A binder for this site on a DUF6922 domain-containing protein from the Patescibacteria group has to cover a hydrophobic helical surface while accommodating the charged groups around it. Leucine, valine and phenylalanine side chains lie beside lysines and an arginine, which are costly to shield from water unless they find polar partners. All structures and effects described here were predicted by a structural model and, though plausible, have not been verified by experiment.

Target sequence: MIPKHLHKYFWDLNPAKLDAAKYPEYVIERLLNLGDLEAVRWTWDTFGRQKITDVVKTGRQITPKTATFFTKLLNLNPKEVFCLKRAFPVKPNAIWPY

Starting minibinder, 88 residues: QSFAERRRIALYQYVTAILAVQLADPAHPNDPKAKEWMRRVDNRTLSEKEAREVLEYFKNSGDVFIQLELERYRSYLKREAEAEAAAQ

Predicted starting complex, target first:
């Protein structure tokens, strides 16, 4: 069940009836795009690294800001992230020169 | 690598991550300070003093991802200090 204090992020349906296990992509995308610190922590603790990685890479609703943060956090190849793969600059050494 | 080298590398990694988040935000796509700092990162001309200025500039940011990067950086520094003390 989605905690009551997170229901404010789900204005387009009844969040009390929303099963996060049945619609993980929708819930993850909404909370990572719009949530505060606690929402992001709850999302991570609830779904775990692998599920979040999958959604970040393929989620069509993931915003550029969200994708940018999680791509670096999860050490992903930007070319494999839907939101970033068209616009990512090709830099052989995008990390500082070490 | 030495502890000092790892801390310097981490400083630049977190600064780059913060600037990337800021410039990816539609509310700040042309932030002139962030753009200039990132340009210096890209050209490898950002001084360590400037990197610390970036951290100071964003230390009270309301952005959740910038807060998370700063928290992760502080946690990293704590772990490195503990590892350095244990190695001595």
């Amino acid at each position: 069940m989605i905690p009551k204090h997170l229901h404010k992020y789900f204005w387009d349906l009844n969040p009390a009836k929303l099963d996060a296990a049945k619609y993980p992509e929708y819930v993850i995308e909404r909370l990572l795009n719009l949530g505060d610190l606690e929402a992001v922590r709850w999302t991570w603790d609830t779904f775990g690294r692998q599920k979040i990685t999958d959604v970040v890479k393929t989620g069509r609703q993931i915003t550029p800001k969200t994708a940018t943060f999680f791509t670096k956090l999860l050490n992903l190849n930007p070319k494999e992230v839907f939101c970033l793969k068209r616009a990512f600059p090709v830099k052989p050494n995008a990390i500082w020169p070490y | 690598q030495s502890f000092a080298e790892r801390r310097r590398i981490a400083l630049y990694q977190y600064v780059t991550a913060i600037l990337a988040v800021q410039l990816a935000d539609p509310a700040h796509p042309n932030d002139p300070k962030a753009k200039e700092w990132m340009r210096r990162v890209d050209n490898r001309t950002l001084s360590e003093k400037e990197a610390r200025e970036v951290l100071e500039y964003f230390k009270n940011s309301g952005d959740v991802f910038i807060q998370l990067e700063l928290e992760r950086y502080r946690s990293y520094l704590k772990r490195e200090a503990e590892a350095e003390a244990a190695a001595q």

The binder met the target mainly through helices 1 and 4 and the adjoining loops. Each design was made from, and compared with, the best one so far, called the incumbent. Residues belong to the binder unless assigned to the target.

## Design 1

In T16->D/F65->Y, the helix 1 threonine had only grazed target K72, whereas the helix 4 phenylalanine had nestled among target K65, T66, F69 and F70. The design was a better predicted binder and became the incumbent.

D16 formed a salt bridge with target K72. Y65 kept the ring's contacts, reached target V40 and hydrogen-bonded to the backbone of target L32, while A24 lost contact with target K65. Both mutations plausibly helped by pairing polar groups, but their contributions were not separated.

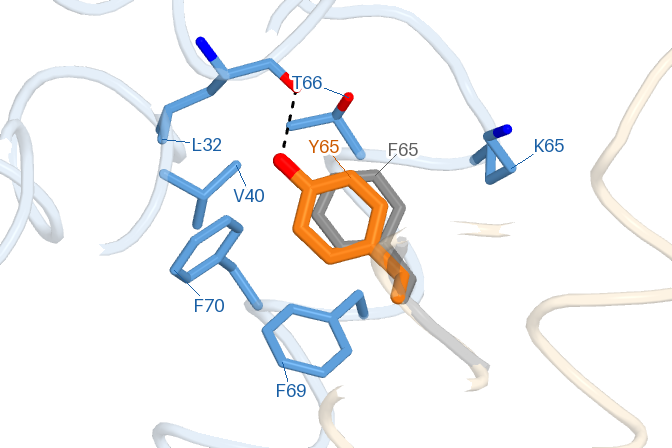
F65->Y with target L32, V40, K65, T66, F69 and F70; in close-ups the old side chain is gray, the new one orange and target residues blue. In every panel, a dashed line is a polar contact in that particular model; the text follows the consensus of the predictions, so the two can differ.

## Design 2

D63->N/V64->M/Y65->R altered the entry to helix 4. D63 had paired with target K65, V64 had rested against target D36 and L37, and Y65 had lain against target F69 and F70. Predicted affinity was far lower, and no reliable binding pose emerged. Placing a charge in the tyrosine's hydrophobic surroundings was a likely cause, although the loss of the aspartate's charge or the longer methionine may have contributed.

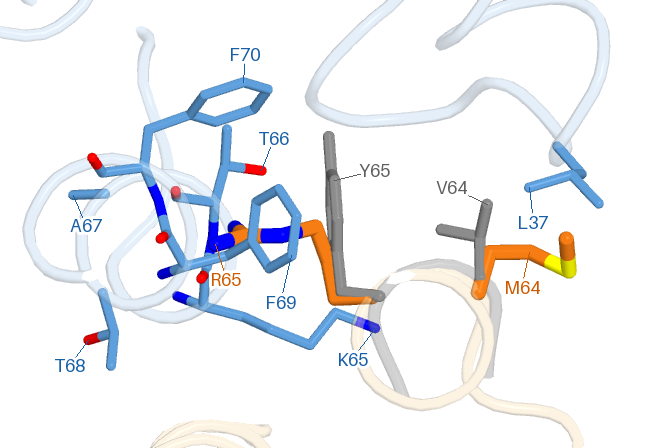
Y65->R/V64->M overlaid on the incumbent's pose, near target L37, K65, F69 and F70.

## Design 3

A17->Y/Y65->I/E71->D replaced a helix 1 alanine just within reach of target K72, the tyrosine bonded to target L32, and a helix 4 glutamate paired with target R41. This was a much poorer predicted binder, with no dependable pose. Isoleucine offers neither ring nor hydroxyl, aspartate may fall short of the arginine, and Y17 may have crowded the interface.

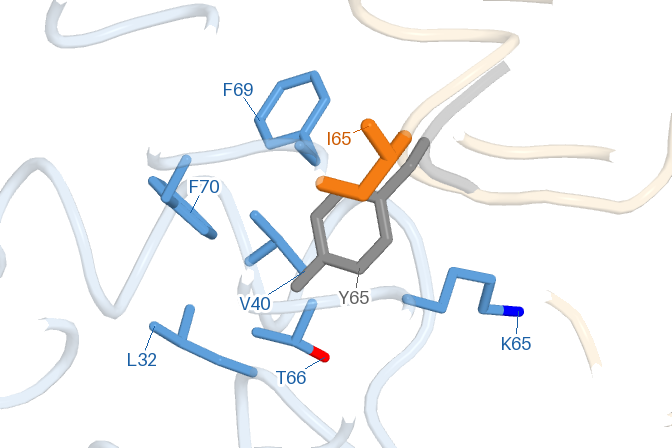
Y65->I overlaid on the incumbent's pose, near target L32, V40, F69 and F70.

## Design 4

Before A20->E/D63->W, A20 in helix 1 had touched target K72, and loop residue D63 had formed a salt bridge with target K65. Predicted affinity fell sharply, and the binder could not be placed with confidence. Any attraction between the new glutamate and target K72 was apparently outweighed, perhaps by added bulk or the missing aspartate.

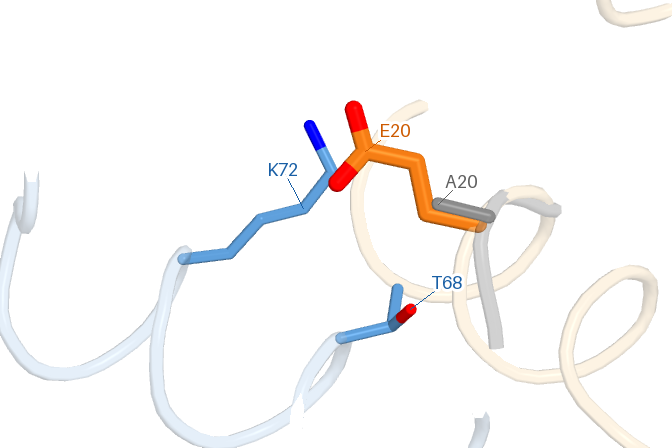
A20->E overlaid on the incumbent's pose, near target T68 and K72.

## Design 5

L68->R/E71->R changed two helix 4 residues, the leucine lying against target L37 and F69 and the glutamate paired with target R41. The result was a far poorer predicted binder whose pose was uncertain. One arginine probably brought charge into a hydrophobic contact, while the other may have repelled target R41.

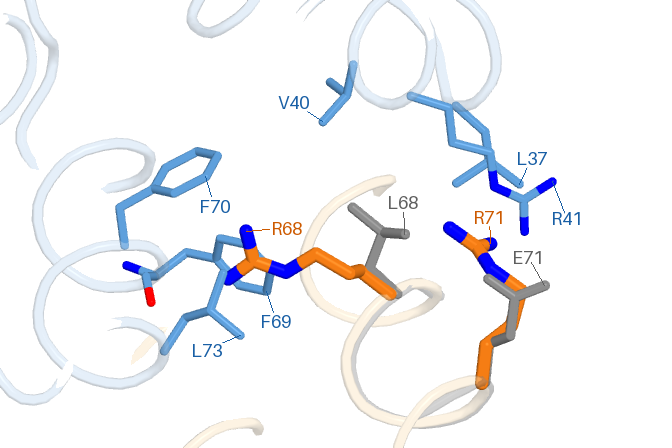
L68->R/E71->R overlaid on the incumbent's pose, near target L37, V40, R41 and F69.

## Design 6

In V21->L/D63->E/E69->K, the helix 1 valine had contacted target K65 and F69, with D63 pairing with the former and E69 leaning on the latter. Predicted affinity was much lower, and no trustworthy pose was found. The first two mutations preserved chemistry but added length, which a close fit might not allow. The third introduced positive charge near target K72.

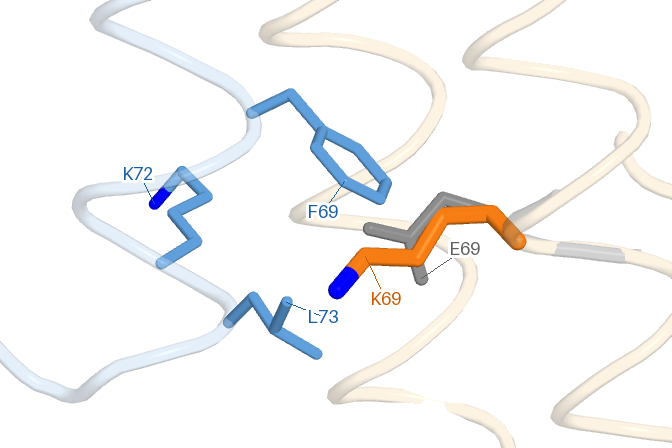
E69->K overlaid on the incumbent's pose, near target F69, K72 and L73.

## Design 7

D16->L/A24->T involved helix 1, where D16 had paired with target K72 and A24 had sat against target T68. The design was a much poorer predicted binder and lacked a well-defined pose. Leucine cannot form the salt bridge, and a branched threonine may have fitted badly in the alanine's space.

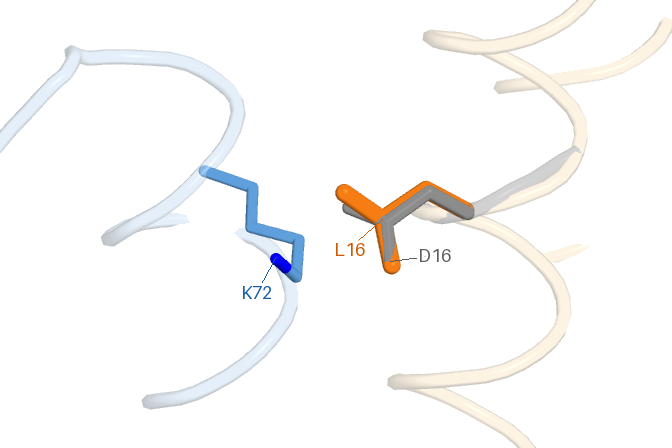
D16->L overlaid on the incumbent's pose, near target K72.

## Design 8

A4->K/G62->P/E69->L combined two positions without persistent target contacts, in helix 1 and the loop before helix 4, with the glutamate leaning on target F69. Predicted affinity was higher, and all three mutations passed into the new incumbent.

L69 still lay against target F69, K4 and P62 made no lasting contact, and A17 now settled against target K72. Leucine probably suited the aromatic surface better than a carboxylate did, and proline may have stiffened the loop, but none of the mutations was tested alone.

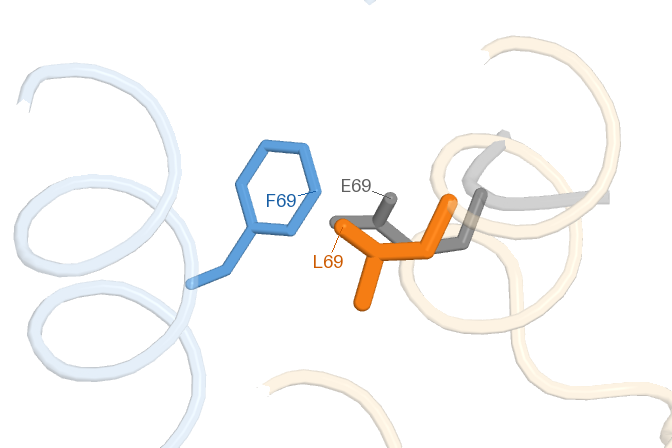
E69->L with target F69.

## Design 9

The residues replaced in A17->Q/E71->W/R72->M had contacted target K72, R41 and L73, respectively. Predicted affinity dropped far below the incumbent's. Q17 and M72 retained their partners, but W71 found no stable one. Elsewhere, Y65 lost contact with target K65 and D16 gained a salt bridge to target K91. Losing the pairing with target R41 was a plausible, though unisolated, cause.

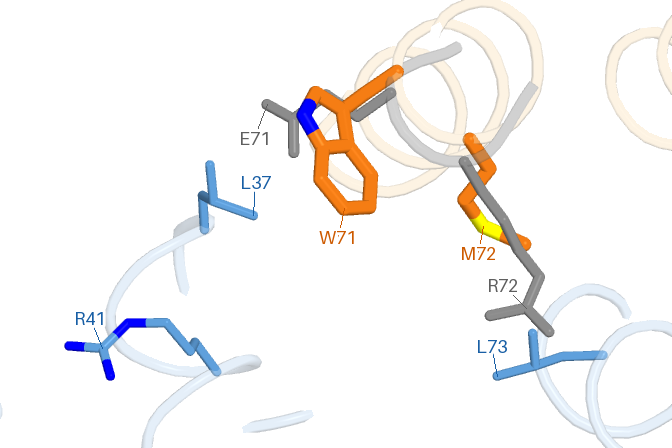
R72->M/E71->W with target L37, R41 and L73.

## Design 10

V41->L/R44->G changed a helix 2 valine with no consistent target contact and a loop arginine that only brushed target W96. Predicted affinity was essentially unchanged, and the incumbent was retained. The pose shifted and neither new residue engaged the target, suggesting that the arginine had contributed little.

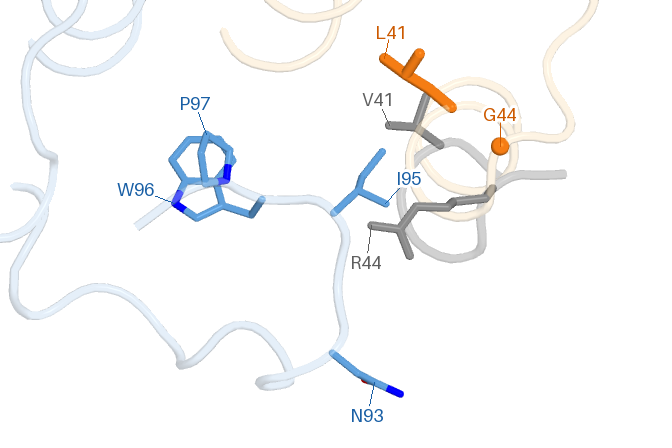
R44->G/V41->L with target N93, I95, W96 and P97.

## Design 11

In R8->I/V21->Y/D63->T, the helix 1 arginine had lain against target Y98 and hydrogen-bonded to its backbone. V21 had touched target K65 and F69, and D63 had paired with that lysine. This proved a far poorer predicted binder, without a reliable pose. The substitutions probably removed two polar links while forcing a large ring into a valine-sized space.

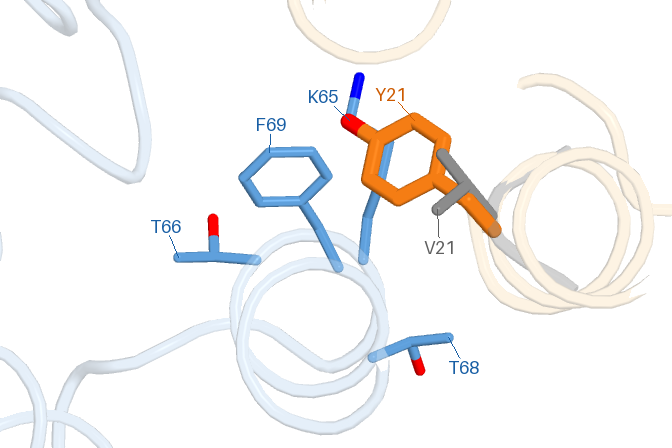
V21->Y overlaid on the incumbent's pose, near target K65, T66, T68 and F69.

## Design 12

D25->P/E48->K replaced a loop aspartate salt-bridged to target K65 and a helix 3 glutamate with no regular target partner. Predicted affinity was greatly reduced, and the binder's placement became uncertain. Proline seemed the likelier cause, since it removed an interface charge and restricted the backbone, although the charge reversal at position 48 could also have mattered.

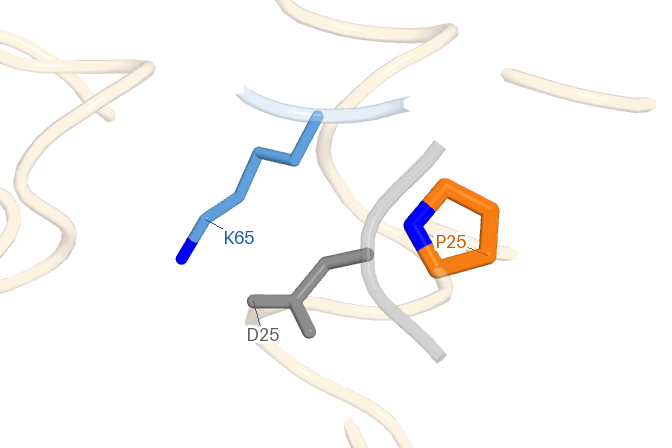
D25->P overlaid on the incumbent's pose, near target K65.

## Design 13

Y12->R/V41->L exchanged the helix 1 tyrosine resting on target Y98, along with the noncontacting valine. The design was a comparable predicted binder and was not carried forward. Neither new residue held a contact, but in a shifted pose Q13 hydrogen-bonded to the backbone of target I95 and Y14 met target W96. The target's C-terminal tail may therefore accept more than one arrangement.

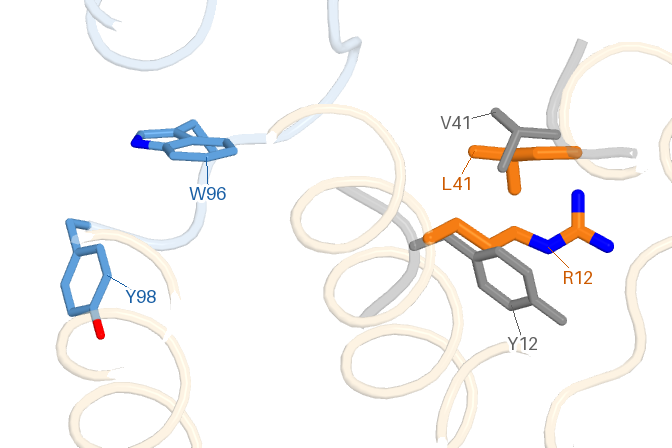
Y12->R/V41->L with target W96 and Y98.

## Design 14

Both residues in A20->I/R44->P had made only glancing contacts, A20 with target T68 and K72, and R44 with target W96. Predicted affinity was far lower. The pose moved, with I20 pressing against target T68 and P44 making no sustained contact. Because glycine had been tolerated at position 44, bulk at position 20 or proline's backbone constraint was a likelier explanation than loss of the arginine.

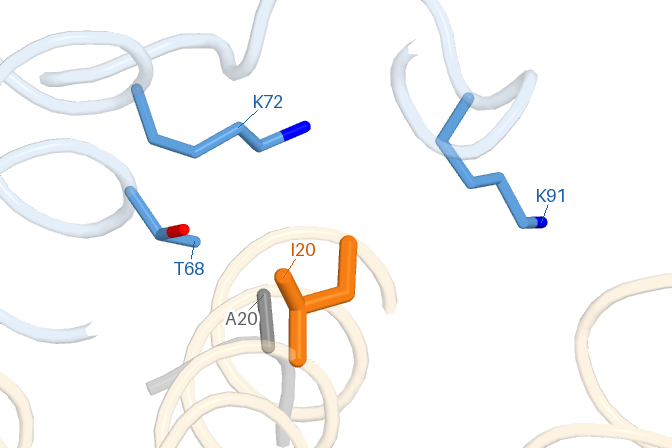
A20->I with target T68, K72 and K91.

## Design 15

A24->D/D25->E/V64->L altered the alanine against target T68, the aspartate paired with target K65, and the valine against target D36, L37 and V40. A much poorer predicted binder resulted, with no convincing pose. Every side chain grew, so crowding was plausible, as was a penalty for burying the charge of D24.

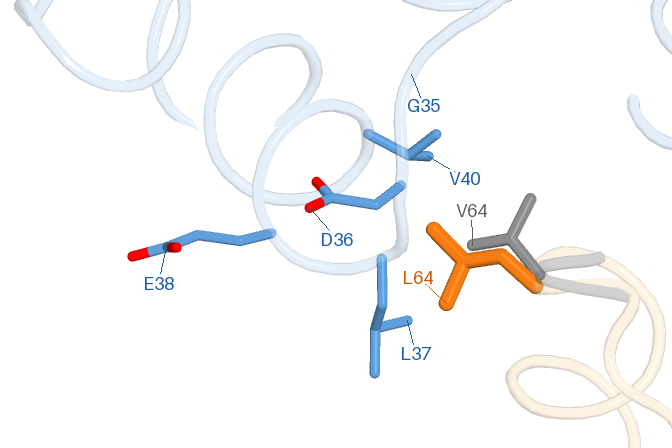
V64->L overlaid on the incumbent's pose, near target G35, D36, L37 and V40.

## Design 16

Y12->F/V41->L/R44->G changed the tyrosine on target Y98, the noncontacting valine and the arginine skimming target W96. Predicted affinity stayed about level, leaving the incumbent in place. None of the new residues kept a stable contact, which again suggested that these positions were peripheral.

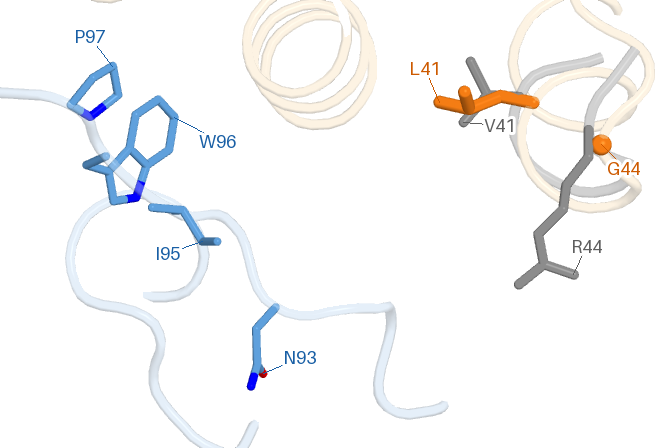
R44->G/V41->L with target N93, I95, W96 and P97.

## Design 17

Y12->K/V41->L put lysine in place of the ring that touched target Y98 and again enlarged the helix 2 valine. The design was about as good a predicted binder as the incumbent, which was kept. The pose shifted, and neither new side chain held on to the target. Similar results with arginine, phenylalanine and lysine implied that the Y12 contact was dispensable.

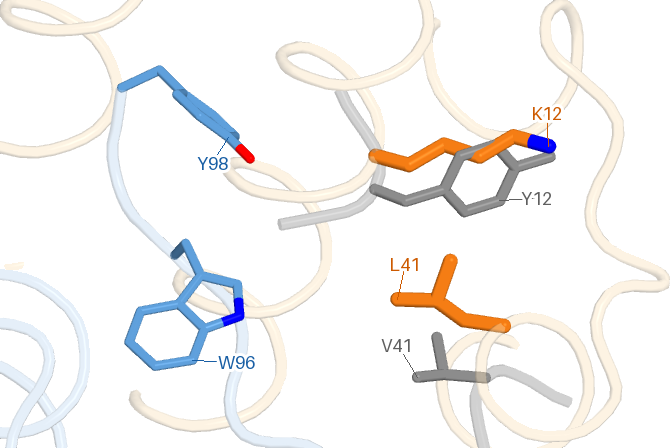
Y12->K/V41->L with target W96 and Y98.

## Design 18

In A20->V/R44->M/E71->R, A20 had lightly touched target T68 and K72, R44 had grazed target W96, and E71 had paired with target R41. Predicted affinity fell steeply, and no pose could be assigned reliably. Repulsion from target R41 and a branched residue at position 20 were the likelier causes, given the earlier tolerance for losing R44.

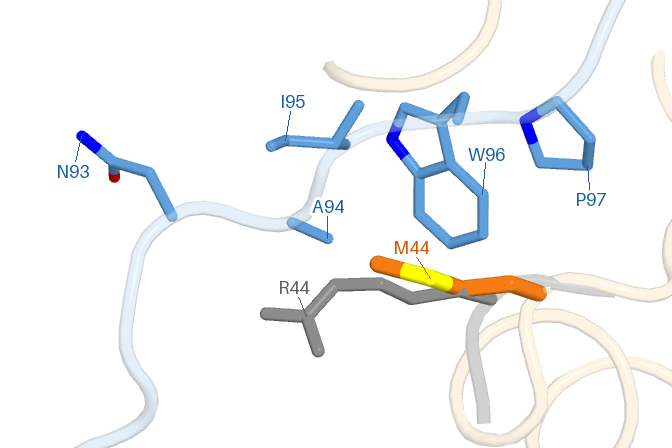
R44->M with target N93, A94, I95, W96 and P97.

## The resulting binder and the target's preferences

Design 8 was the best overall. Carrying A4->K/T16->D/G62->P/F65->Y/E69->L, it was a far better predicted binder than the starting sequence.

Final sequence: QSFKERRRIALYQYVDAILAVQLADPAHPNDPKAKEWMRRVDNRTLSEKEAREVLEYFKNSPDVYIQLLLERYRSYLKREAEAEAAAQ

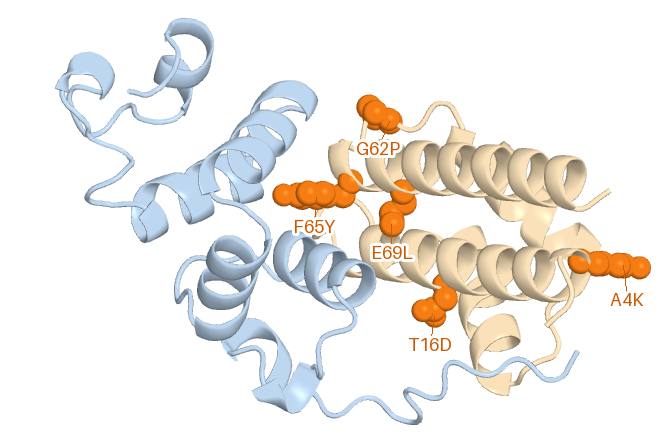
The whole final complex, with the target pale blue, the binder pale orange and side chains that differ from the start as orange spheres.

The predictions favored a hydrophobic face on helix 4, with V64 and L68 against target L37 and V40, L69 against target F69, and a tyrosine at position 65 that combined aromatic packing with a hydrogen bond to the backbone of target L32. Helix 1 supplied compact side chains at A17, A20, V21 and A24. Around this core, acidic residues matched the target's positive charges: D16 with target K72, D25 and D63 with target K65, and E71 with target R41. Positions 12, 41 and 44 tolerated several substitutions without predicted gain.

Because mutations always came in groups, the preference at any single position remains an inference. Taken together, the predictions argued against positive charge on the hydrophobic face, bulkier residues at the close-fitting positions, and removing, reversing or resizing the acids that formed salt bridges. They favored a snug nonpolar core around a hydrogen-bonding tyrosine, bordered by well-placed carboxylates.